The surface this nanobody covers on bacterial 30S ribosomal protein S23 is formed mainly by two helices and a neighbouring loop. Acidic and polar side chains dominate one helix, while the other mixes leucines, arginines and aromatic rings. The binder reaches across them with its CDR2 and CDR3 loops.

Target sequence: MQVTSLQVEAHVPTITRFEEIEAWQSARQLTQRIYALSSQGAFARDFGLRDQMRRASVSVMSNIAEGFESRTQGLFVEFLGRAKGSAGKLRAQLYAGLDAGYIEQALFHELTQLAELCSRQIARFMQYLSNAGAERRLREEYTEYQLPDAD

Starting nanobody: QVQLQESGGGLVQAGGSLRLSCAASGNIFSILDFGWYRQAPGKERELVASIVGEVLINYADSVKGRFTISRDNAKNTVYLQMNSLKPEDTAVYYCAAGDSDRVSLFFGSEEKYDYWGQGTQVTVSS

Here is the predicted structure of the unmutated complex.
Amino acid sequence: MQVTSLQVEAHVPTITRFEEIEAWQSARQLTQRIYALSSQGAFARDFGLRDQMRRASVSVMSNIAEGFESRTQGLFVEFLGRAKGSAGKLRAQLYAGLDAGYIEQALFHELTQLAELCSRQIARFMQYLSNAGAERRLREEYTEYQLPDAD
Amino acid sequence: QVQLQESGGGLVQAGGSLRLSCAASGNIFSILDFGWYRQAPGKERELVASIVGEVLINYADSVKGRFTISRDNAKNTVYLQMNSLKPEDTAVYYCAAGDSDRVSLFFGSEEKYDYWGQGTQVTVSS
């Protein structure tokens, strides 16, 4: 984003698509890695764990998108909480893949770091939504208090 | 205090390659995340590639498969290898760095980055 003195305006970017959300992009990469990993060797034949981990990774993406498409901030935050929970579930399942021998130690650390990053990005977005709602509420209250005092 | 200096830009024919370098001064290279941005005349600056820690790499759709970002902690340097260059890649390329603890809300947002280089011109002729 750019605002010039000629033009003006530093302002918070407006987004209209869930693809613009950083956490969604990270969740997409996490999902791509889970599908690639679970399509190889013995892991591909472990239908139980494979399907569980694929479902958890896709759930992060889908819950972020569904929350964005909802029409209320409360629903958006609720779906983001589900997305954060799914990221945590996937991170736990990475231990199962490690212990089963499907995931090498180095890759386990990489995927764990990616799941944790995604979780922090979701949490930051949830904080952003809470702060934006609080700022809007404070702005509305300030405007009412500047009108004739009701006290 | 971090200073970033880009180098490696220049004039290249379509289909060619360039490698940009971003040298970082200061003692905190290892706790920074990096991005490459570009700005063509009359356009907004856009993210080209980013590297978070050593594990999360993102690319703009327009450069996927052609560009590679990497970092060399021993040399305090970040690279952007640009292959199969096209005239639409013509732009000033900027290196950006930010604290690894910062996360951004929106993909491509410059809010993650506190430090910026002066830019290096890349011109791709047809």
């Amino acid at each position: 984003m750019q605002v010039t003195s000629l033009q003006v305006e530093a302002h918070v970017p407006t987004i209209t698509r869930f693809e613009e959300i950083e956490a969604w992009q990270s969740a997409r990469q996490l999902t791509q890695r889970i599908y690639a990993l679970s399509s190889q060797g013995a892991f591909a034949r472990d239908f139980g764990l494979r399907d569980q981990m694929r479902r958890a990774s896709v759930s992060v993406m889908s819950n972020i998108a569904e929350g964005f498409e909802s029409r209320t901030q409360g629903l958006f935050v609720e779906f983001l909480g589900r997305a954060k929970g799914s990221a945590g579930k996937l991170r736990a399942q990475l231990y199962a893949g490690l212990d089963a021998g499907y995931i090498e130690q180095a890759l386990f650390h990489e995927l764990t770091q990616l799941a944790e990053l995604c979780s922090r990005q979701i949490a930051r977005f949830m904080q952003y939504l809470s702060n934006a709602g609080a700022e809007r509420r404070l702005r509305e209250e300030y405007t009412e208090y500047q009108l004739p005092d009701a006290d | 205090q971090v200073q970033l200096q880009e180098s490696g830009g220049g004039l290249v024919q379509a289909g060619g390659s360039l490698r940009l370098s971003c040298a970082a001064s200061g003692n905190i290279f290892s706790i920074l995340d990096f991005g490459w941005y570009r700005q063509a005349p009359g356009k907004e600056r856009e993210l080209v590639a980013s590297i978070v820690g050593e594990v999360l790499i993102n690319y703009a759709d327009s450069v996927k498969g052609r560009f590679t970002i990497s970092r060399d902690n021993a040399k305090n340097t970040v690279y952007l290898q640009m292959n199969s260059l096209k005239p639409e890649d013509t732009a000033v390329y900027y290196c950006a760095a930010g604290d690894s603890d910062r996360v951004s809300l929106f993909f491509g947002s410059e809010e993650k980055y506190d430090y910026w280089g002066q830019g290096t011109q890349v011109t791709v002729s047809s």

Every structure and binding outcome here comes from computation, with no experiment behind it. Residues are numbered sequentially along each chain, without an antibody numbering scheme. Each design changes the binder and is compared with the working design, the best one so far.

Leucine 56 to arginine, asparagine 58 to phenylalanine and phenylalanine 106 to leucine: keep or toss? In CDR2, Leu56 rests against the target's Gln29, Leu114 and Leu117, and Asn58 hydrogen-bonds to Gln29. In CDR3, Phe106 touches the target's Ile15 and Phe125.

Prediction: Toss; binding worsens. Arg56 gains a salt bridge to the target's Glu22 and a hydrogen bond to Ser26, but Phe58 only grazes Gln29 and Leu106 loses Phe125. The losses may outweigh the gains, though no single change can be blamed.

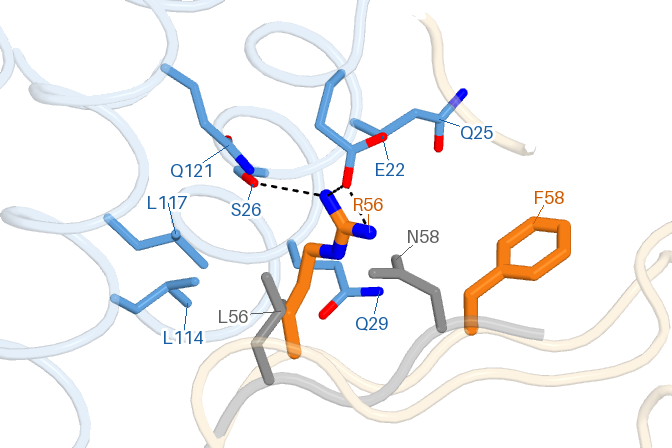
Leucine 56 to arginine and asparagine 58 to phenylalanine, with old side chains in gray, new ones in orange and target residues, including Glu22, Ser26 and Gln29, in blue. The close-ups each come from a single predicted structure, whose polar contacts are dashed; the description keeps to bonds found in a majority of the models.

If I introduce phenylalanine 106 to tyrosine and glutamate 110 to tryptophan, does binding go down? Phe106 lies against the target's Ile15 and Phe125, while the binder's Glu110, also in CDR3, has no lasting contact.

Prediction: Yes, it drops sharply, and no reliable binding pose emerges. A hydroxyl may be unwelcome among those nonpolar residues, or the bulky tryptophan may disturb the loop.

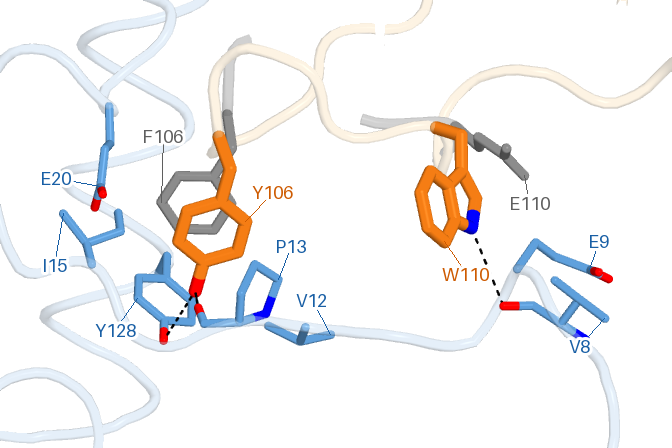
Phenylalanine 106 to tyrosine and glutamate 110 to tryptophan, with the target's Pro13, Ile15 and Tyr128.

How does valine 103 to alanine affect binding? This CDR3 valine leans on the target's Gln121 and Arg124.

Prediction: Very unfavourably, with no dependable placement on the target. Alanine has two fewer carbons, so it probably cannot cover the nonpolar stems of those long side chains.

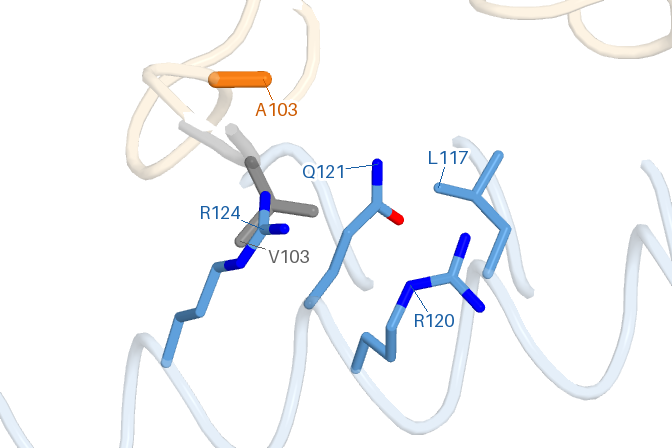
Valine 103 to alanine, beside the target's Gln121 and Arg124.

Valine 103 to tryptophan, leucine 105 to arginine and phenylalanine 107 to glutamate: keep or toss? Val103 meets the target's Gln121 and Arg124, Leu105 its Arg124, Phe125 and Tyr128, and Phe107 its Glu22 and Gln25. The backbones of Leu105 and Phe107 also hydrogen-bond to Glu22 and Glu20, respectively.

Prediction: Toss; binding worsens greatly and the pose becomes uncertain. Tryptophan may be too large, and each new charge would face like charges on the target. Any of these could be responsible.

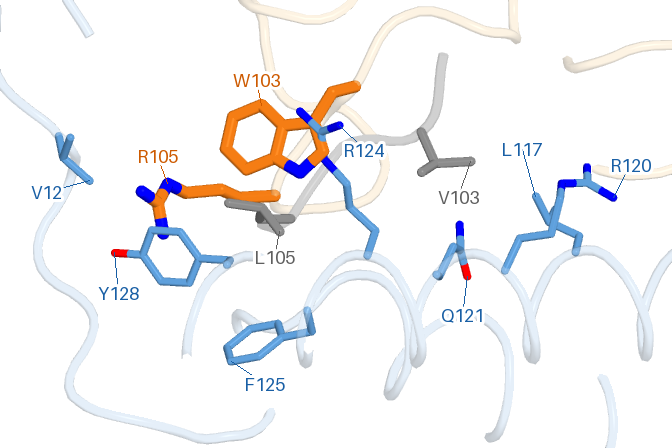
Valine 103 to tryptophan and leucine 105 to arginine, overlaid on the working design's pose near the target's Gln121, Arg124 and Phe125.

If I introduce isoleucine 57 to valine, leucine 105 to glycine and phenylalanine 106 to isoleucine, does binding go down? Ile57 in CDR2 makes a backbone hydrogen bond to the target's Gln29, while Leu105 and Phe106 together cover its Ile15, Arg124, Phe125 and Tyr128.

Prediction: Yes, steeply, leaving no trustworthy complex. Glycine removes a side chain and loosens the backbone, which makes it a plausible but unproven culprit.

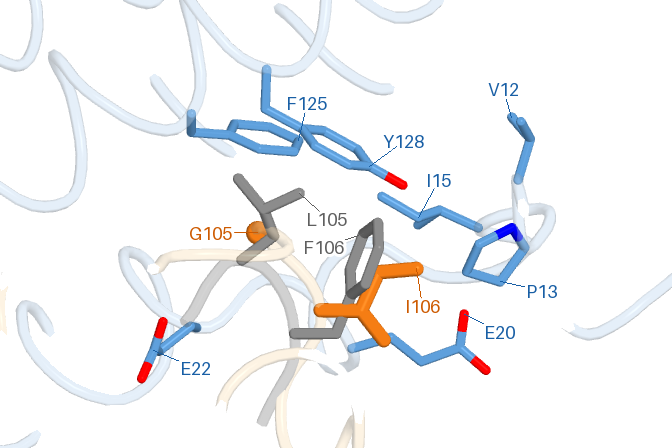
Leucine 105 to glycine and phenylalanine 106 to isoleucine, with the target's Ile15, Phe125 and Tyr128.

What do valine 52 to isoleucine and leucine 105 to isoleucine do to binding? Val52 in CDR2 just brushes the target's Leu117, and Leu105 nestles against its Arg124, Phe125 and Tyr128.

Prediction: The effect is favourable, and this becomes the working design. Ile52 now packs against Leu117, while Ile105 keeps the leucine's partners and its backbone bond to the target's Glu22. A snugger nonpolar fit may explain the gain, but either change could supply it.

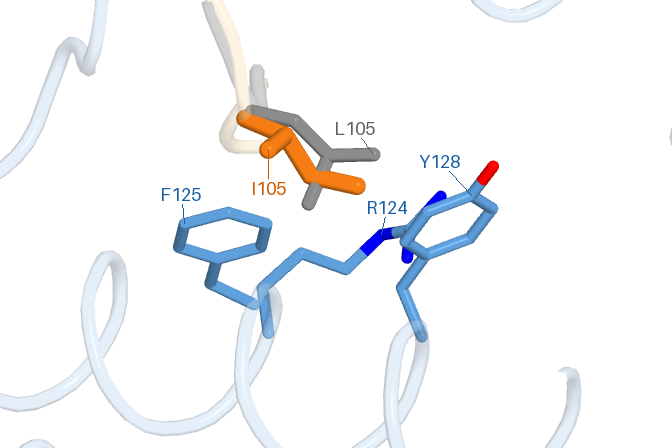
Leucine 105 to isoleucine, against the target's Arg124, Phe125 and Tyr128.

Glycine 53 to glutamate, leucine 56 to tyrosine and valine 103 to isoleucine: keep or toss? Gly53 in CDR2 has no regular partner. Leu56 touches the target's Gln29, Leu114 and Leu117, and Val103 its Arg120, Gln121 and Arg124.

Prediction: Keep; binding improves, and all three join the working design. Glu53 forms a salt bridge with the target's Arg120. Tyr56 retains the leucine's contacts, reaches the target's Gln25 and hydrogen-bonds to Glu22 and the Ser26 backbone, while Ile103 keeps the valine's neighbours. Charge pairing and broader coverage could both contribute.

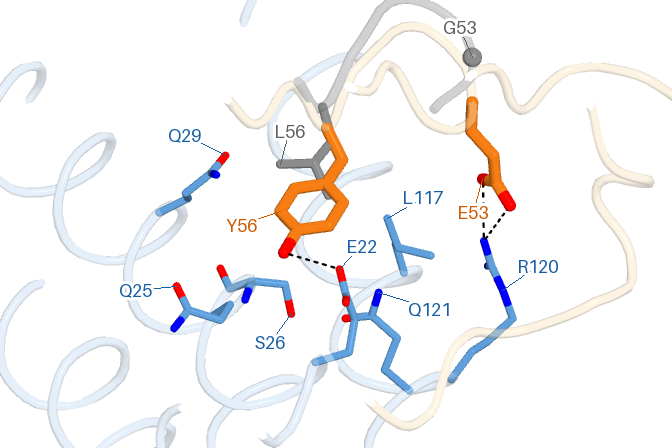
Glycine 53 to glutamate and leucine 56 to tyrosine, with the target's Glu22, Ser26 and Arg120.

If I introduce phenylalanine 106 to asparagine, does binding go down? In the working design, this ring sits among the target's Pro13, Ile15 and Tyr128.

Prediction: Yes, by a wide margin, with no convincing pose. A small polar amide is probably a poor substitute for a broad ring on this hydrophobic patch.

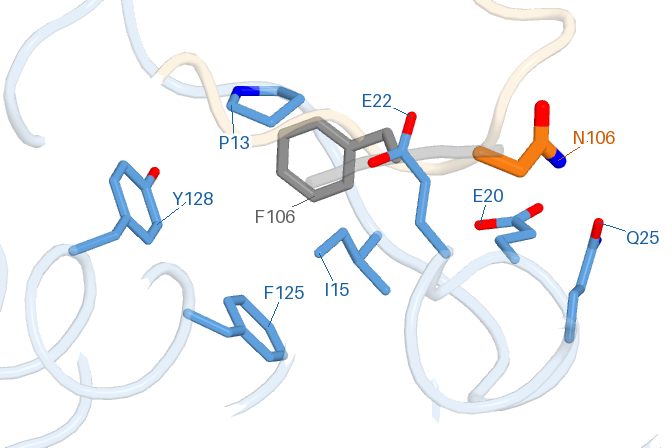
Phenylalanine 106 to asparagine, near the target's Pro13, Ile15 and Tyr128.

How does isoleucine 31 to lysine affect binding? Ile31 is in CDR1 and makes no consistent contact with the target.

Prediction: Favourably, so the lysine enters the working design. It makes no consistent contact either, leaving the gain unexplained by the interface.

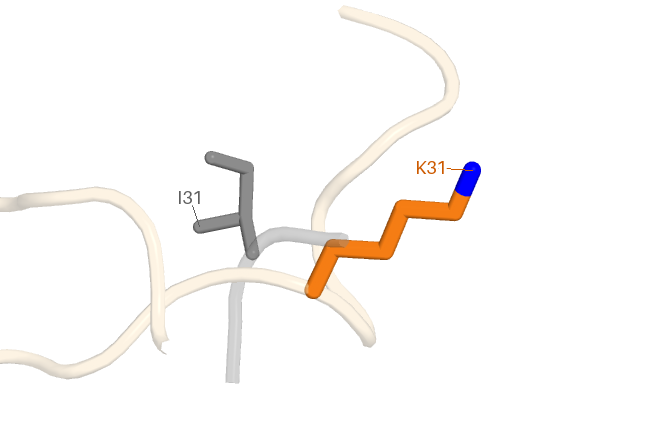
Isoleucine 31 to lysine, with no target residue close enough to draw.

Tyrosine 56 to leucine, isoleucine 105 to leucine and phenylalanine 107 to valine: keep or toss? Tyr56 bridges both target helices and hydrogen-bonds to Glu22. Ile105 meets the target's Arg124, Phe125 and Tyr128, and Phe107 its Glu20 and Gln25.

Prediction: Either; binding is about the same, and the working design stays. Leu56 loses the tyrosine's hydrogen bonds, but the binder's Asn58 picks one up with the target's Glu22. Leu105 keeps the same partners, and Val107 shifts its packing to Glu22. Both preserve their backbone bonds, which may help the interface absorb the changes.

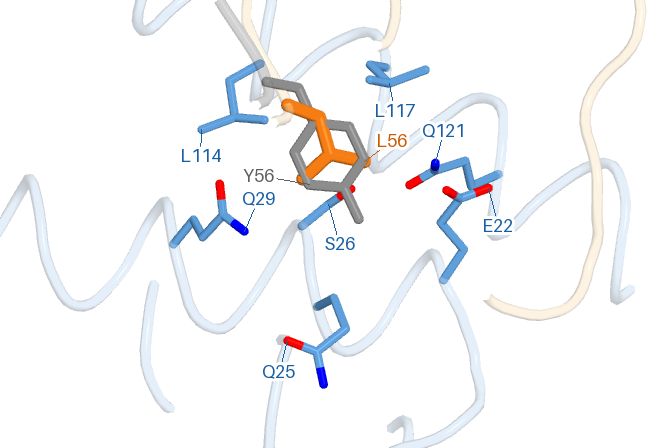
Tyrosine 56 to leucine, among the target's Glu22, Ser26, Leu114 and Leu117.

If I introduce glutamate 53 to arginine and valine 55 to lysine, does binding go down? Glu53 pairs with the target's Arg120 and makes a backbone hydrogen bond to Gln113. Val55, also in CDR2, rests on the target's Glu110, Gln113 and Leu114.

Prediction: Yes, heavily, and the binder has no clear placement. Reversing the charge at 53 probably turns attraction into repulsion, though the lysine could also spoil the packing at 55.

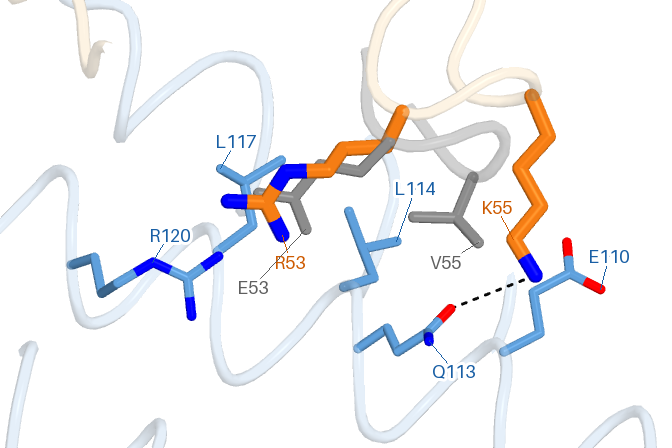
Glutamate 53 to arginine and valine 55 to lysine, facing the target's Glu110, Leu114 and Arg120.

What is the effect of isoleucine 105 to valine? Ile105 touches the target's Arg124, Phe125 and Tyr128, and bonds backbone to backbone with Glu22.

Prediction: Neutral; binding is essentially unaltered, and isoleucine stays. Valine preserves all these contacts, suggesting that the site can spare one carbon.

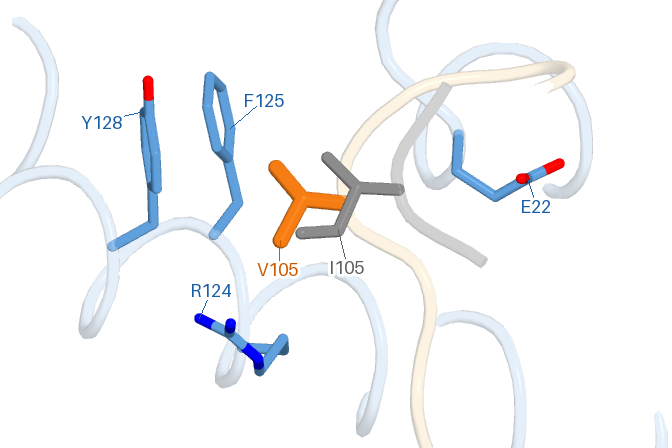
Isoleucine 105 to valine, with the target's Glu22, Arg124, Phe125 and Tyr128.

Tyrosine 56 to methionine: keep or toss? The tyrosine hydrogen-bonds to the target's Glu22 and packs against Gln25, Ser26, Gln29, Leu114 and Leu117.

Prediction: Either; binding is roughly level, and tyrosine remains. Met56 still touches the target's Glu22, Gln25, Ser26 and Leu117, although the hydrogen bonds to Glu22 from both this position and the binder's Ser104 disappear. Filling the space seems to matter more than making those bonds.

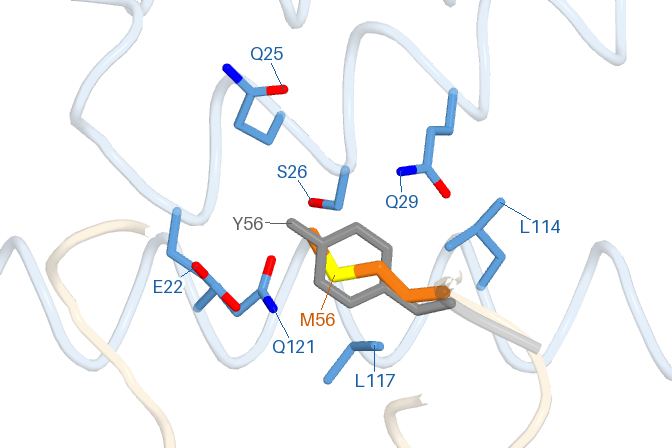
Tyrosine 56 to methionine, near the target's Glu22, Gln25, Ser26 and Leu117.

If I introduce isoleucine 105 to histidine, does binding go down? The isoleucine lies against the target's Arg124 and the rings of Phe125 and Tyr128.

Prediction: Yes, it falls a long way, and no credible pose remains. A flat, polar ring probably fits badly where leucine, isoleucine and valine are all accommodated.

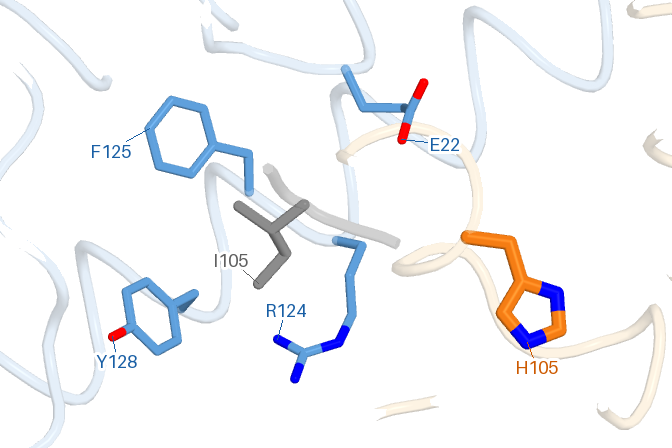
Isoleucine 105 to histidine, overlaid on the working design's pose beside the target's Arg124, Phe125 and Tyr128.

How does phenylalanine 107 to tyrosine affect binding? Phe107 lies against the target's Glu20 and Gln25, with a backbone hydrogen bond to Glu20.

Prediction: Very unfavourably, with the pose left in doubt. The added hydroxyl may crowd a site that tolerated the smaller valine, but the contacts do not establish a cause.

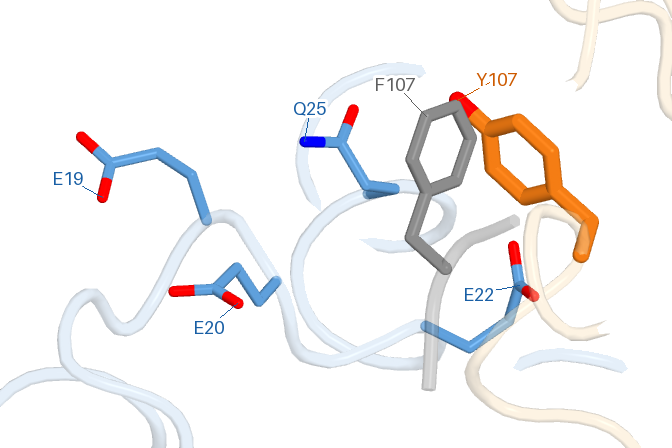
Phenylalanine 107 to tyrosine, overlaid on the working design's pose near the target's Glu20, Glu22 and Gln25.

The best design overall carries Lys31, Ile52, Glu53, Tyr56, Ile103 and Ile105. It is predicted to bind far better than the starting nanobody, with a confidently modelled interface.

Final nanobody: QVQLQESGGGLVQAGGSLRLSCAASGNIFSKLDFGWYRQAPGKERELVASIIEEVYINYADSVKGRFTISRDNAKNTVYLQMNSLKPEDTAVYYCAAGDSDRISIFFGSEEKYDYWGQGTQVTVSS

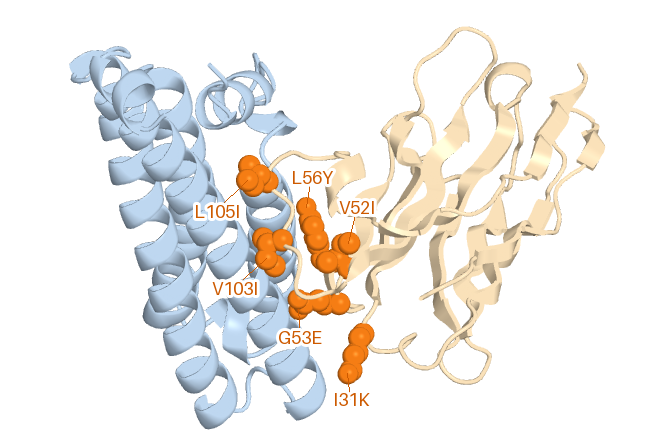
The whole final complex, with the target in pale blue, the binder in pale orange and side chains that differ from the start as orange spheres.

For this target, the predictions favour a nonpolar CDR3 held by backbone hydrogen bonds to the target's Glu20 and Glu22. Binder position 103 suits valine or isoleucine against Gln121 and Arg124, and 105 suits a branched aliphatic side chain against Phe125 and Tyr128. Phenylalanine is the best-supported choice at 106, on the patch around the target's Ile15. It also works at 107, where valine passes in combination with other changes.

In CDR2, the favoured arrangement has glutamate at 53 facing the target's Arg120, valine at 55 on Leu114 and asparagine at 58 bonding to Gln29. Position 56 spans the helices with tyrosine, methionine or, alongside other changes, leucine. Lysine at 31 in CDR1 is predicted to help without a steady contact.

The clearest things to avoid are alanine at 103, histidine at 105, asparagine at 106 and tyrosine at 107, each of which alone causes a large predicted loss. Placing like charges opposite the target's arginines or glutamates also looks risky, though that evidence comes only from combined changes.